Nanobody design against a bacterial PIN domain-containing protein

The target is a bacterial PIN domain-containing protein. Its site is a mostly helical surface with adjoining loops, mixing nonpolar and charged side chains.

Target sequence: MRLLLDTPVALWTLTDDPRLSREARDLILDPANEICVSAVTLWEIAIKHGLDRQGMGAMPIGAHEAQVLFSATGYALIPITPEQAVIVETLPRIHADPFDRLLVAQGLTEALVLLTHDAVVASYNTRIIRV

Starting nanobody sequence: QWQLVESGGGLVQAGGSLRLSCTASGFTFSTLVVGWYRQTAGNEREWVAFITPDGETYYADSVEGRFTISRDNAKNTVYLQMNSLKPEDTAVYYCAAYERNRRLATITRYWGQGTPVTVSS

Here is the predicted structure of the unmutated complex.
């Protein structure tokens, strides 16, 4: 399978966070699976890390650091396309998070299986795996 | 037991240069991502530069063009050449190494003890 990690899951792989479930670990460790991280995740990290430097919220890792670490792990870094941005408009209005909605759109257009801990994100379609 | 030892810090005038070294032991050095961080009093550690096992280099915007990171795998050593130093580069500089499982990005970050750098105006 070609797996797309959402932002929390991707960050948990970098820190060996106990919130990374056994199911997520088994899917990621399976050599039959290609692991992908979106430019959307790097963008979300960059925005939230900038807020931390201004004294808001916790994003302890910067986007340049995250990009290097994901790439060095052997994860495929995938770009955002105009098609993906347009398709967001057609998604059900389940929630408002623009990063999550763009990840869902990217999964649809590239036939990726999105891994998420978020039940709301998992409700967008049956190809999304809640981990 | 692993060890990361920094050296080369000191006092330098603005516009000057320093070369920091980080020597690693107890790792498979050729597979590490190695980098430099810096910390000023009362702040979190700020990323400065990384070098990958393949020799690819990455820099924070604040140091790009002035600092150069390099590695010598035969000596298990990473260098940070710091040119055109500014008073705002004053910090304690820490070596960091990242050891991980290739398939699972389980990353263990290891820190050195730090080497102080003071840039006077």
């Amino acid at each position: 399978m070609r797996l797309l990690l959402d932002t929390p899951v991707a960050l948990w792989t970098l820190t060996d966070d106990p919130r990374l479930s056994r199911e997520a670990r088994d899917l990621i460790l399976d050599p039959a699976n290609e692991i992908c991280v979106s430019a959307v995740t790097l963008w979300e990290i960059a925005i939230k890390h900038g807020l931390d430097r201004q004294g808001m919220g916790a994003m302890p890792i910067g986007a340049h650091e995250a990009q290097v670490l994901f790439s060095a792990t052997g994860y495929a870094l995938i770009p955002i396309t105009p098609e993906q941005a347009v398709i967001v408009e057609t998604l059900p209005r389940i929630h408002a998070d623009p990063f999550d909605r763009l990840l869902v759109a990217q999964g649809l257009t590239e036939a990726l299986v999105l891994l998420t801990h978020d039940a709301v994100v998992a409700s967008y379609n049956t190809r999304i795996i809640r981990v | 037991q692993w060890q990361l030892v920094e050296s080369g810090g000191g006092l330098v005038q603005a516009g000057g240069s320093l070369r920091l070294s980080c020597t690693a032991s107890g790792f498979t050095f050729s597979t590490l991502v190695v980098g430099w961080y810096r910390q000023t009093a009362g702040n979190e550690r700020e990323w400065v530069a990384f070098i990958t096992p393949d020799g690819e280099t990455y820099y924070a915007d604040s140091v790009e063009g002035r600092f150069t990171i390099s590695r010598d795998n035969a000596k298990n050593t990473v260098y940070l050449q710091m040119n055109s130093l500014k008073p705002e580069d004053t910090a304690v500089y820490y070596c960091a190494a990242y050891e991980r499982n290739r398939r699972l990005a389980t990353i263990t970050r290891y820190w050195g003890q730090g080497t102080p750098v003071t840039v006077s105006s």

Numbering is sequential along each chain and follows no antibody scheme. Initially, the binder's framework and first two binding loops, CDR1 and CDR2, meet target His64, Glu65, Val68 and Ala72, while CDR3 reaches across to target Thr13, Asp16 and Leu29.

All structures and binding outcomes here are computational estimates, with no measurement behind them. Each candidate carries binder mutations made on the template, the best design so far, and is compared with it.

1. What follows from p.Tyr59Gln in CDR2 with p.Asn101Leu in CDR3? Result: Predicted binding is about the same, and the template stays. Either residue at 59 only grazes target His64, and Leu101 gives up a faint contact with target Thr73, suggesting that both positions are peripheral.

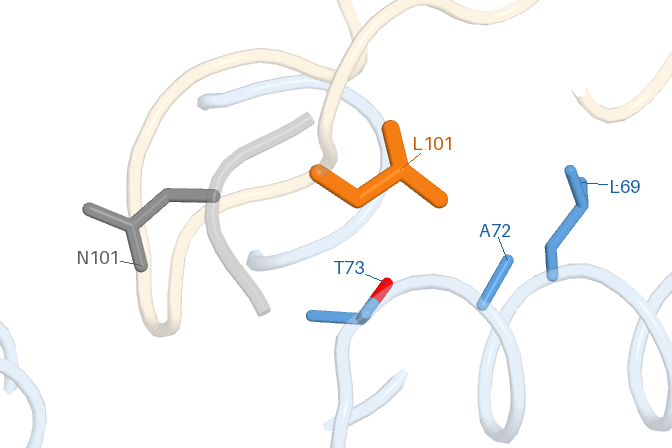
Mutation p.Asn101Leu near target Leu69, Ala72 and Thr73, with the old binder overlaid on the new pose (old side chain gray, new orange, target blue). Only one of the repeated predictions is pictured each time, with dashes for its possible hydrogen bonds; the discussion ignores those that don't recur across predictions.

2. How does p.Tyr58Trp in CDR2 fare? Result: The candidate is predicted to bind about as well, so Tyr58 stays. The larger ring keeps target Val68 and adds target Gln67, but the pose shifts and binder Ala105 loses target Tyr75. Gains and losses may cancel.

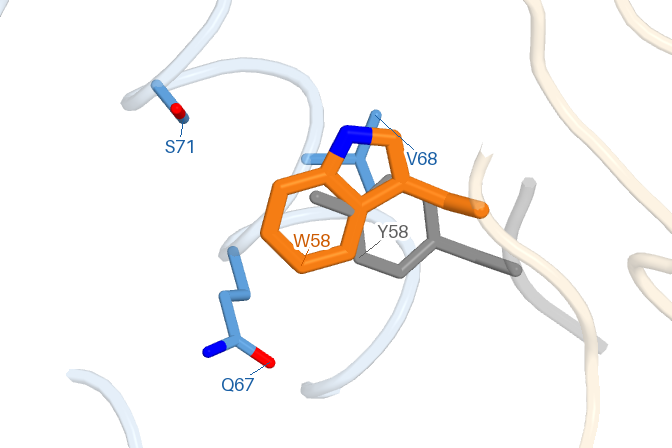
Mutation p.Tyr58Trp with target Gln67, Val68 and Ser71.

3. What do p.Val33Ile in CDR1 and p.Arg100Tyr in CDR3 do together? Result: This candidate is predicted to bind better and becomes the template. The longer Ile33 keeps target Ala72 and adds target Leu69, while Tyr100 retains target Thr73 but leaves target Ala72. Binder Ala105 trades target Tyr75 for target Arg25 and Ile28, and the binder's Leu104 backbone hydrogen-bonds to that arginine. Improved nonpolar packing is plausible, though neither mutation can be credited alone.

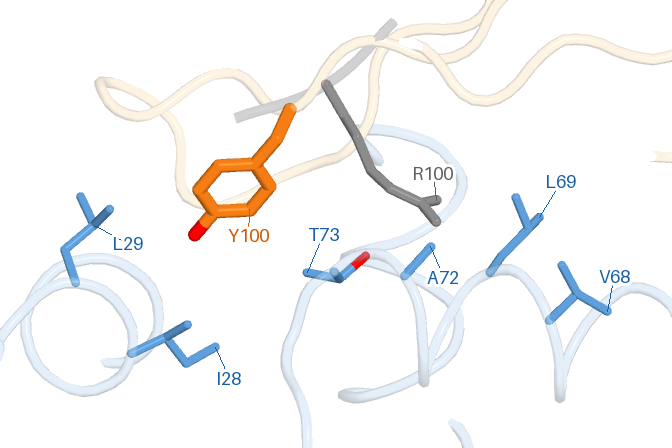
Mutation p.Arg100Tyr with target residues including Leu69, Ala72 and Thr73.

4. What is the effect of p.Ile107Pro in CDR3? Result: Worse binding is predicted, and the template stands. Ile107 packs against target Leu14 and shares a backbone hydrogen bond with target Thr13. Pro107 makes no lasting contact, and the pose moves. Proline lacks an amide hydrogen and restricts the backbone, which probably disrupts this pairing.

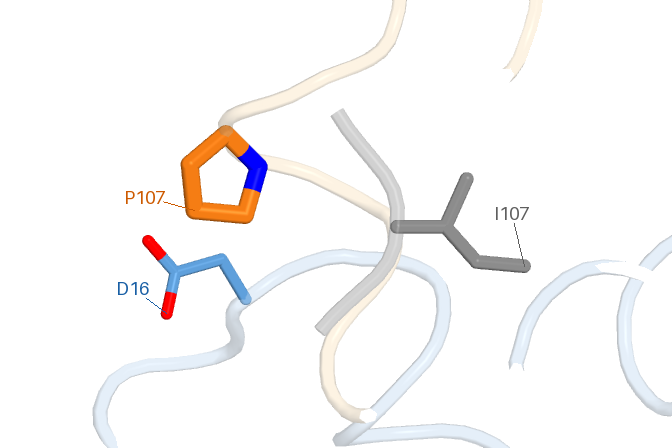
Mutation p.Ile107Pro near target Asp16, with the old binder overlaid on the new pose.

5. What happens with p.Ile33Trp in CDR1? Result: It is predicted to bind far worse and is dropped. Ile33 rests against target Leu69 and Ala72, whereas the tryptophan candidate cannot be placed reliably. The indole may be too bulky, but there are no dependable contacts to confirm this.

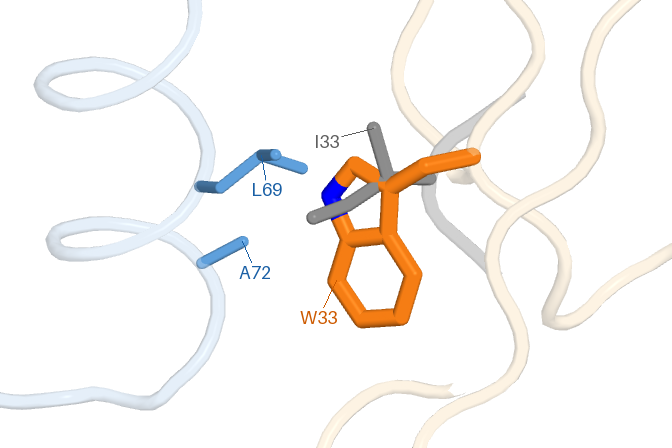
Mutation p.Ile33Trp with target Leu69 and Ala72.

6. How does the CDR3 pair p.Thr106Phe and p.Ile107Phe compare? Result: The pair is predicted to bind worse and is not kept. Phe106 still lies against target Thr13 and Asp16 but lacks threonine's hydrogen bond to the aspartate. Phe107 adds target Leu69 and Thr73 while losing the backbone bond to target Thr13. Extra packing apparently fails to repay those polar bonds.

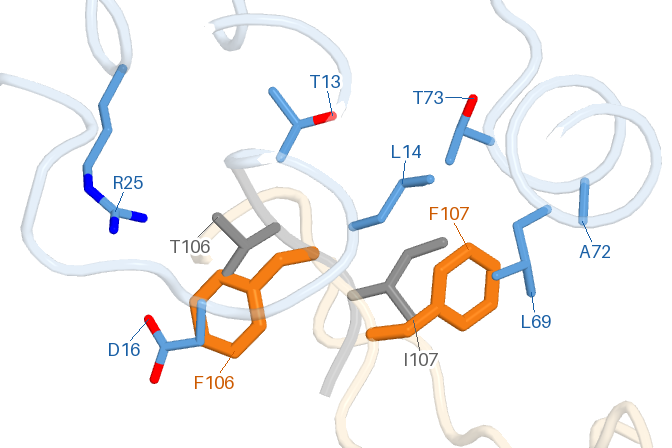
Mutations p.Thr106Phe and p.Ile107Phe with target residues including Thr13, Leu14, Asp16 and Leu69.

7. What does p.Arg109Tyr in CDR3 do? Result: Predicted binding is far worse, so Arg109 stays. Arginine only brushes target Glu65, while tyrosine hydrogen-bonds to the target Leu14 backbone, and binder Ala105 loses target Arg25. These contacts hardly explain so large a drop, though losing a positive charge near the glutamate might contribute.

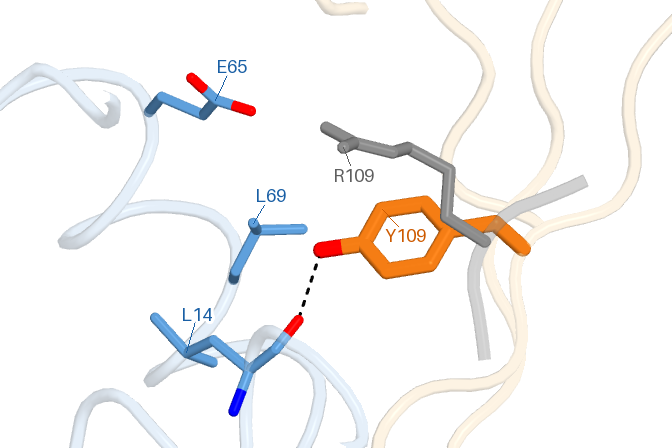
Mutation p.Arg109Tyr with target Leu14, Glu65 and Leu69.

8. What follows from p.Ala105Leu in CDR3? Result: The candidate is predicted to bind worse and is set aside. Leucine keeps target Ile28 and Leu29, loses target Arg25 and adds a backbone bond with target Asp16. Its binder neighbors Leu104 and Thr106 lose hydrogen bonds, suggesting that the added bulk displaces the loop.

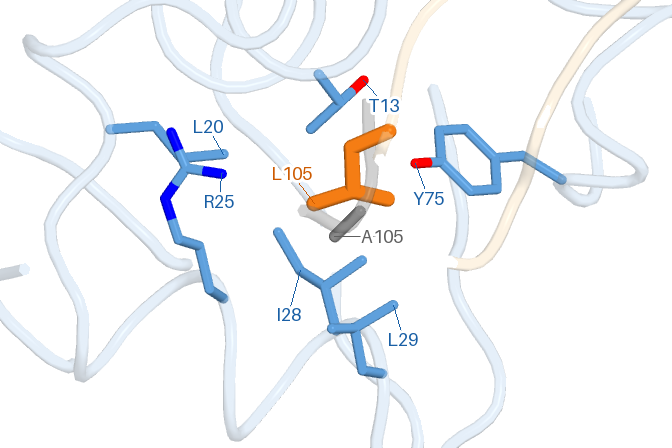
Mutation p.Ala105Leu with target residues including Arg25, Ile28 and Leu29.

9. How do p.Ser30Asp in CDR1 and p.Ala105Val in CDR3 fare? Result: Together they are predicted to bind worse, leaving the template unchanged. Position 30 has no stable contact either way. Val105 leaves target Arg25, Ile28 and Leu29 for target Thr73, and hydrogen bonds from binder positions 104, 106 and 107 disappear. New contacts from binder Arg103 seem insufficient to compensate.

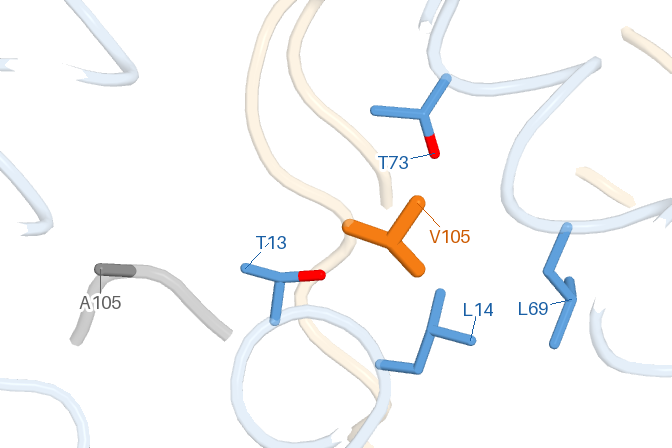
Mutation p.Ala105Val near target Thr13, Leu14, Leu69 and Thr73, with the old binder overlaid on the new pose.

10. What happens with p.Arg102Glu and p.Leu104Arg in CDR3? Result: Better binding is predicted, and both enter the template. Position 102 still only skims target Leu29. Arg104 keeps the backbone bond to target Arg25, now packs against it too, and forms a salt bridge with target Asp16. That bridge may outweigh repulsion between the nearby arginines, although Glu102 could also contribute.

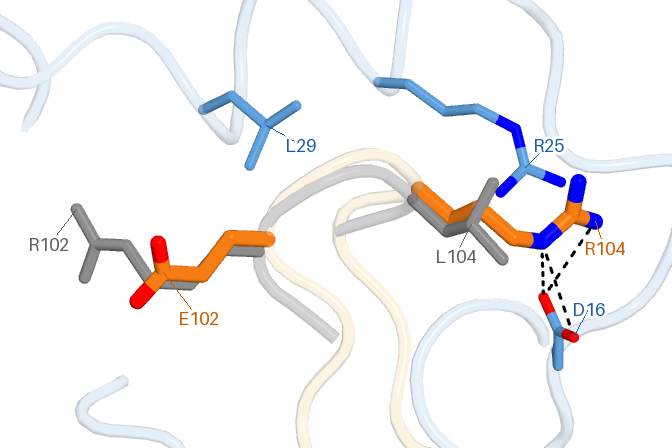
Mutations p.Arg102Glu and p.Leu104Arg with target Asp16, Arg25 and Leu29.

11. What does p.Ala105Val in CDR3 do alone? Result: It is predicted to bind far worse, and alanine stays. Both side chains touch target Arg25, Ile28 and Leu29, but with valine, binder Arg104 stops packing against target Arg25. That modest change leaves the size of the drop unexplained, though crowding is plausible.

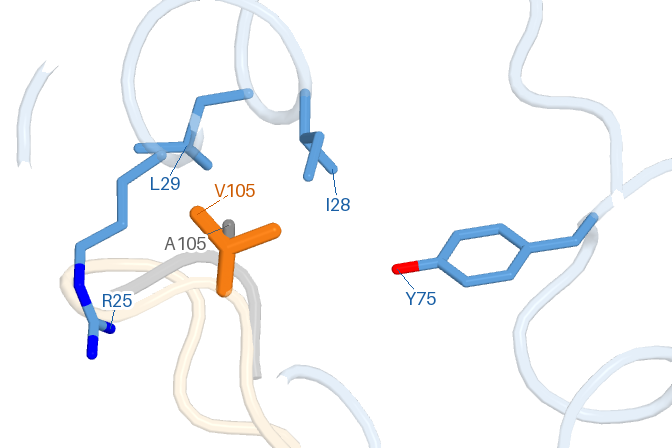
Mutation p.Ala105Val with target Arg25, Ile28, Leu29 and Tyr75.

12. How do p.Ala105Ile and p.Ile107Met in CDR3 compare? Result: Predicted binding is worse, so neither is kept. Ile105 exchanges target Arg25 for target Tyr75, while Met107 loses target Leu69 and adds a backbone bond with target Asp16. The pose shifts, and binder Arg104 loses its salt bridge and backbone bond, possibly outweighing the gains.

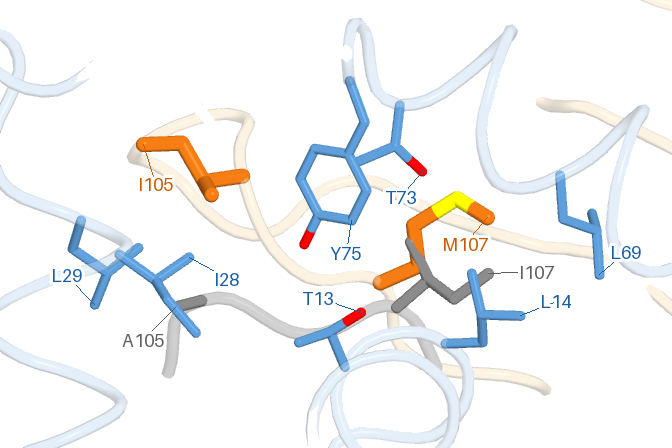
Mutations p.Ala105Ile and p.Ile107Met with target residues including Thr13, Leu14, Ile28 and Tyr75.

13. What follows from p.Thr106Arg with p.Arg109Tyr in CDR3? Result: This candidate is predicted to bind far worse and is dropped. In the template, Thr106 hydrogen-bonds to target Asp16 and Arg109 lies near target Glu65. No trustworthy pose emerges for the candidate, so contacts cannot apportion the loss.

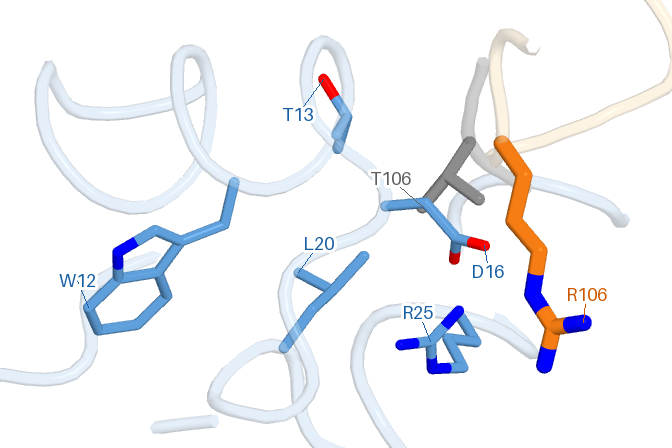
Mutation p.Thr106Arg with target Trp12, Thr13, Asp16, Leu20 and Arg25.

14. What is the effect of p.Tyr100Trp in CDR3? Result: Predicted binding is essentially unchanged, and Tyr100 stays. Either ring rests on target Thr73, so the larger aromatic surface appears to add little.

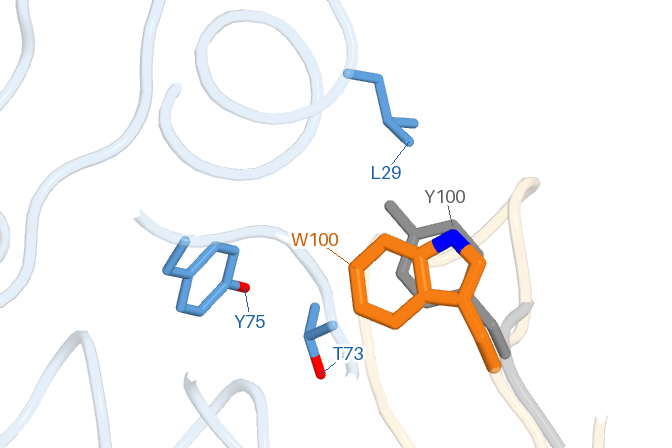
Mutation p.Tyr100Trp with target Leu29, Thr73 and Tyr75.

15. How does p.Ile107Leu in CDR3 fare? Result: The candidate is predicted to bind far better and becomes the template. Leucine keeps the backbone bond with target Thr13 and the packing against target Leu14 and Leu69. Binder Ile33 also regains target Leu69. Such similar contacts do not account for the large gain, but moving the branch point away from the backbone may improve the fit.

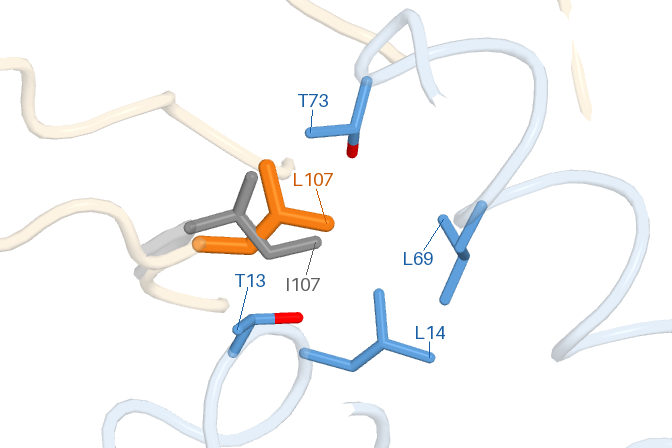
Mutation p.Ile107Leu with target Thr13, Leu14, Leu69 and Thr73.

16. What do p.Glu102Val and p.Thr106Arg in CDR3 do together? Result: Far worse binding is predicted, and the template stands. Position 102 remains marginal. Arg106 replaces threonine's hydrogen bond to target Asp16 with a salt bridge and reaches target Trp12, Asp17 and Leu20. However, it approaches target Arg25, with which binder Arg104 loses contact. Repulsion or crowding may be responsible.

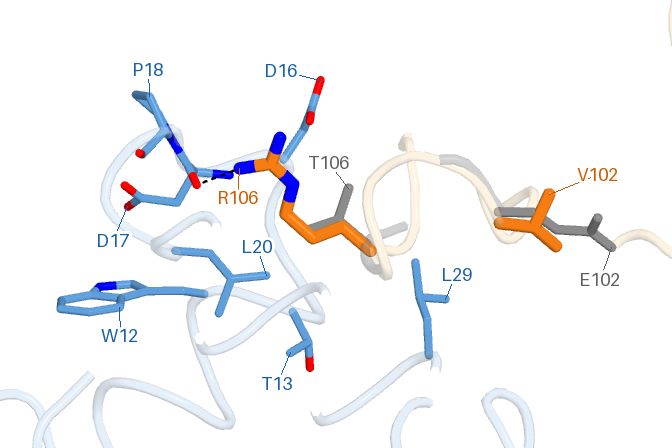
Mutations p.Glu102Val and p.Thr106Arg with target residues including Trp12, Asp16, Leu20 and Leu29.

17. What happens with p.Tyr100Phe and p.Leu107Ile in CDR3? Result: The pair is predicted to bind far worse and is not kept. Phe100 retains target Thr73 and adds target Leu29, while Ile107 loses target Leu69. Reversing candidate 15 probably explains much of the drop, though removing the tyrosine hydroxyl is not tested alone.

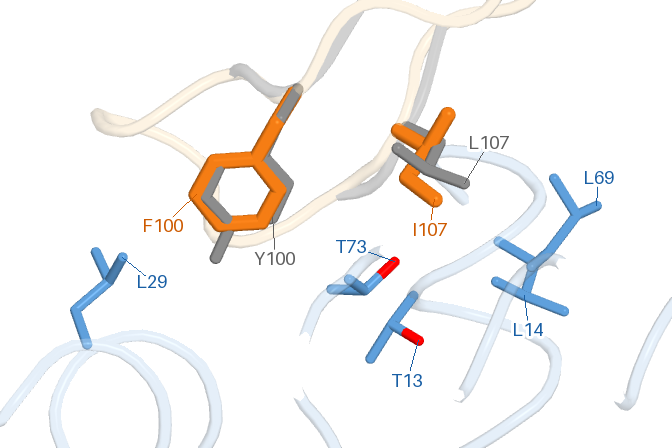
Mutations p.Tyr100Phe and p.Leu107Ile with target Thr13, Leu14, Leu29, Leu69 and Thr73.

The best design overall is candidate 15, which is predicted to bind far better than the starting nanobody and has a confidently modelled interface. It carries p.Val33Ile, p.Arg100Tyr, p.Arg102Glu, p.Leu104Arg and p.Ile107Leu.

Final sequence: QWQLVESGGGLVQAGGSLRLSCTASGFTFSTLIVGWYRQTAGNEREWVAFITPDGETYYADSVEGRFTISRDNAKNTVYLQMNSLKPEDTAVYYCAAYEYNERRATLTRYWGQGTPVTVSS

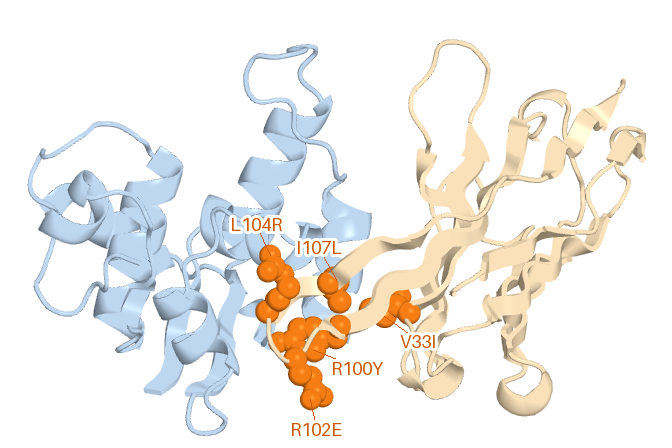
The final complex, with the target pale blue, the binder pale orange and side chains that differ from the start as orange spheres.

Against this target, the predictions favor a closely fitted CDR3 at binder positions 104 to 107. Arginine at 104 pairs with target Asp16, and a small alanine at 105 sits against target Arg25, Ile28 and Leu29. A compact, polar threonine at 106 hydrogen-bonds to target Asp16. Leucine at 107, the clearest isolated gain, packs against target Leu14 and Leu69 while its backbone pairs with target Thr13.

Around this segment, the favored design has a medium aliphatic residue at 33 and tyrosine at 100, where tryptophan does about as well. Binder Tyr37, Trp47, Phe50, Tyr58 and Tyr98 cover the target helix from His64 to Leu69, although of these only position 58 is varied.

The predictions disfavor larger side chains at 105, tryptophan at 33, proline at 107 and tyrosine at 109. Bulky residues at 106 also look unfavorable, though they appear only in paired mutations. Added contacts tend not to improve predicted binding when they cost the hydrogen bonds made by binder positions 104, 106 and 107.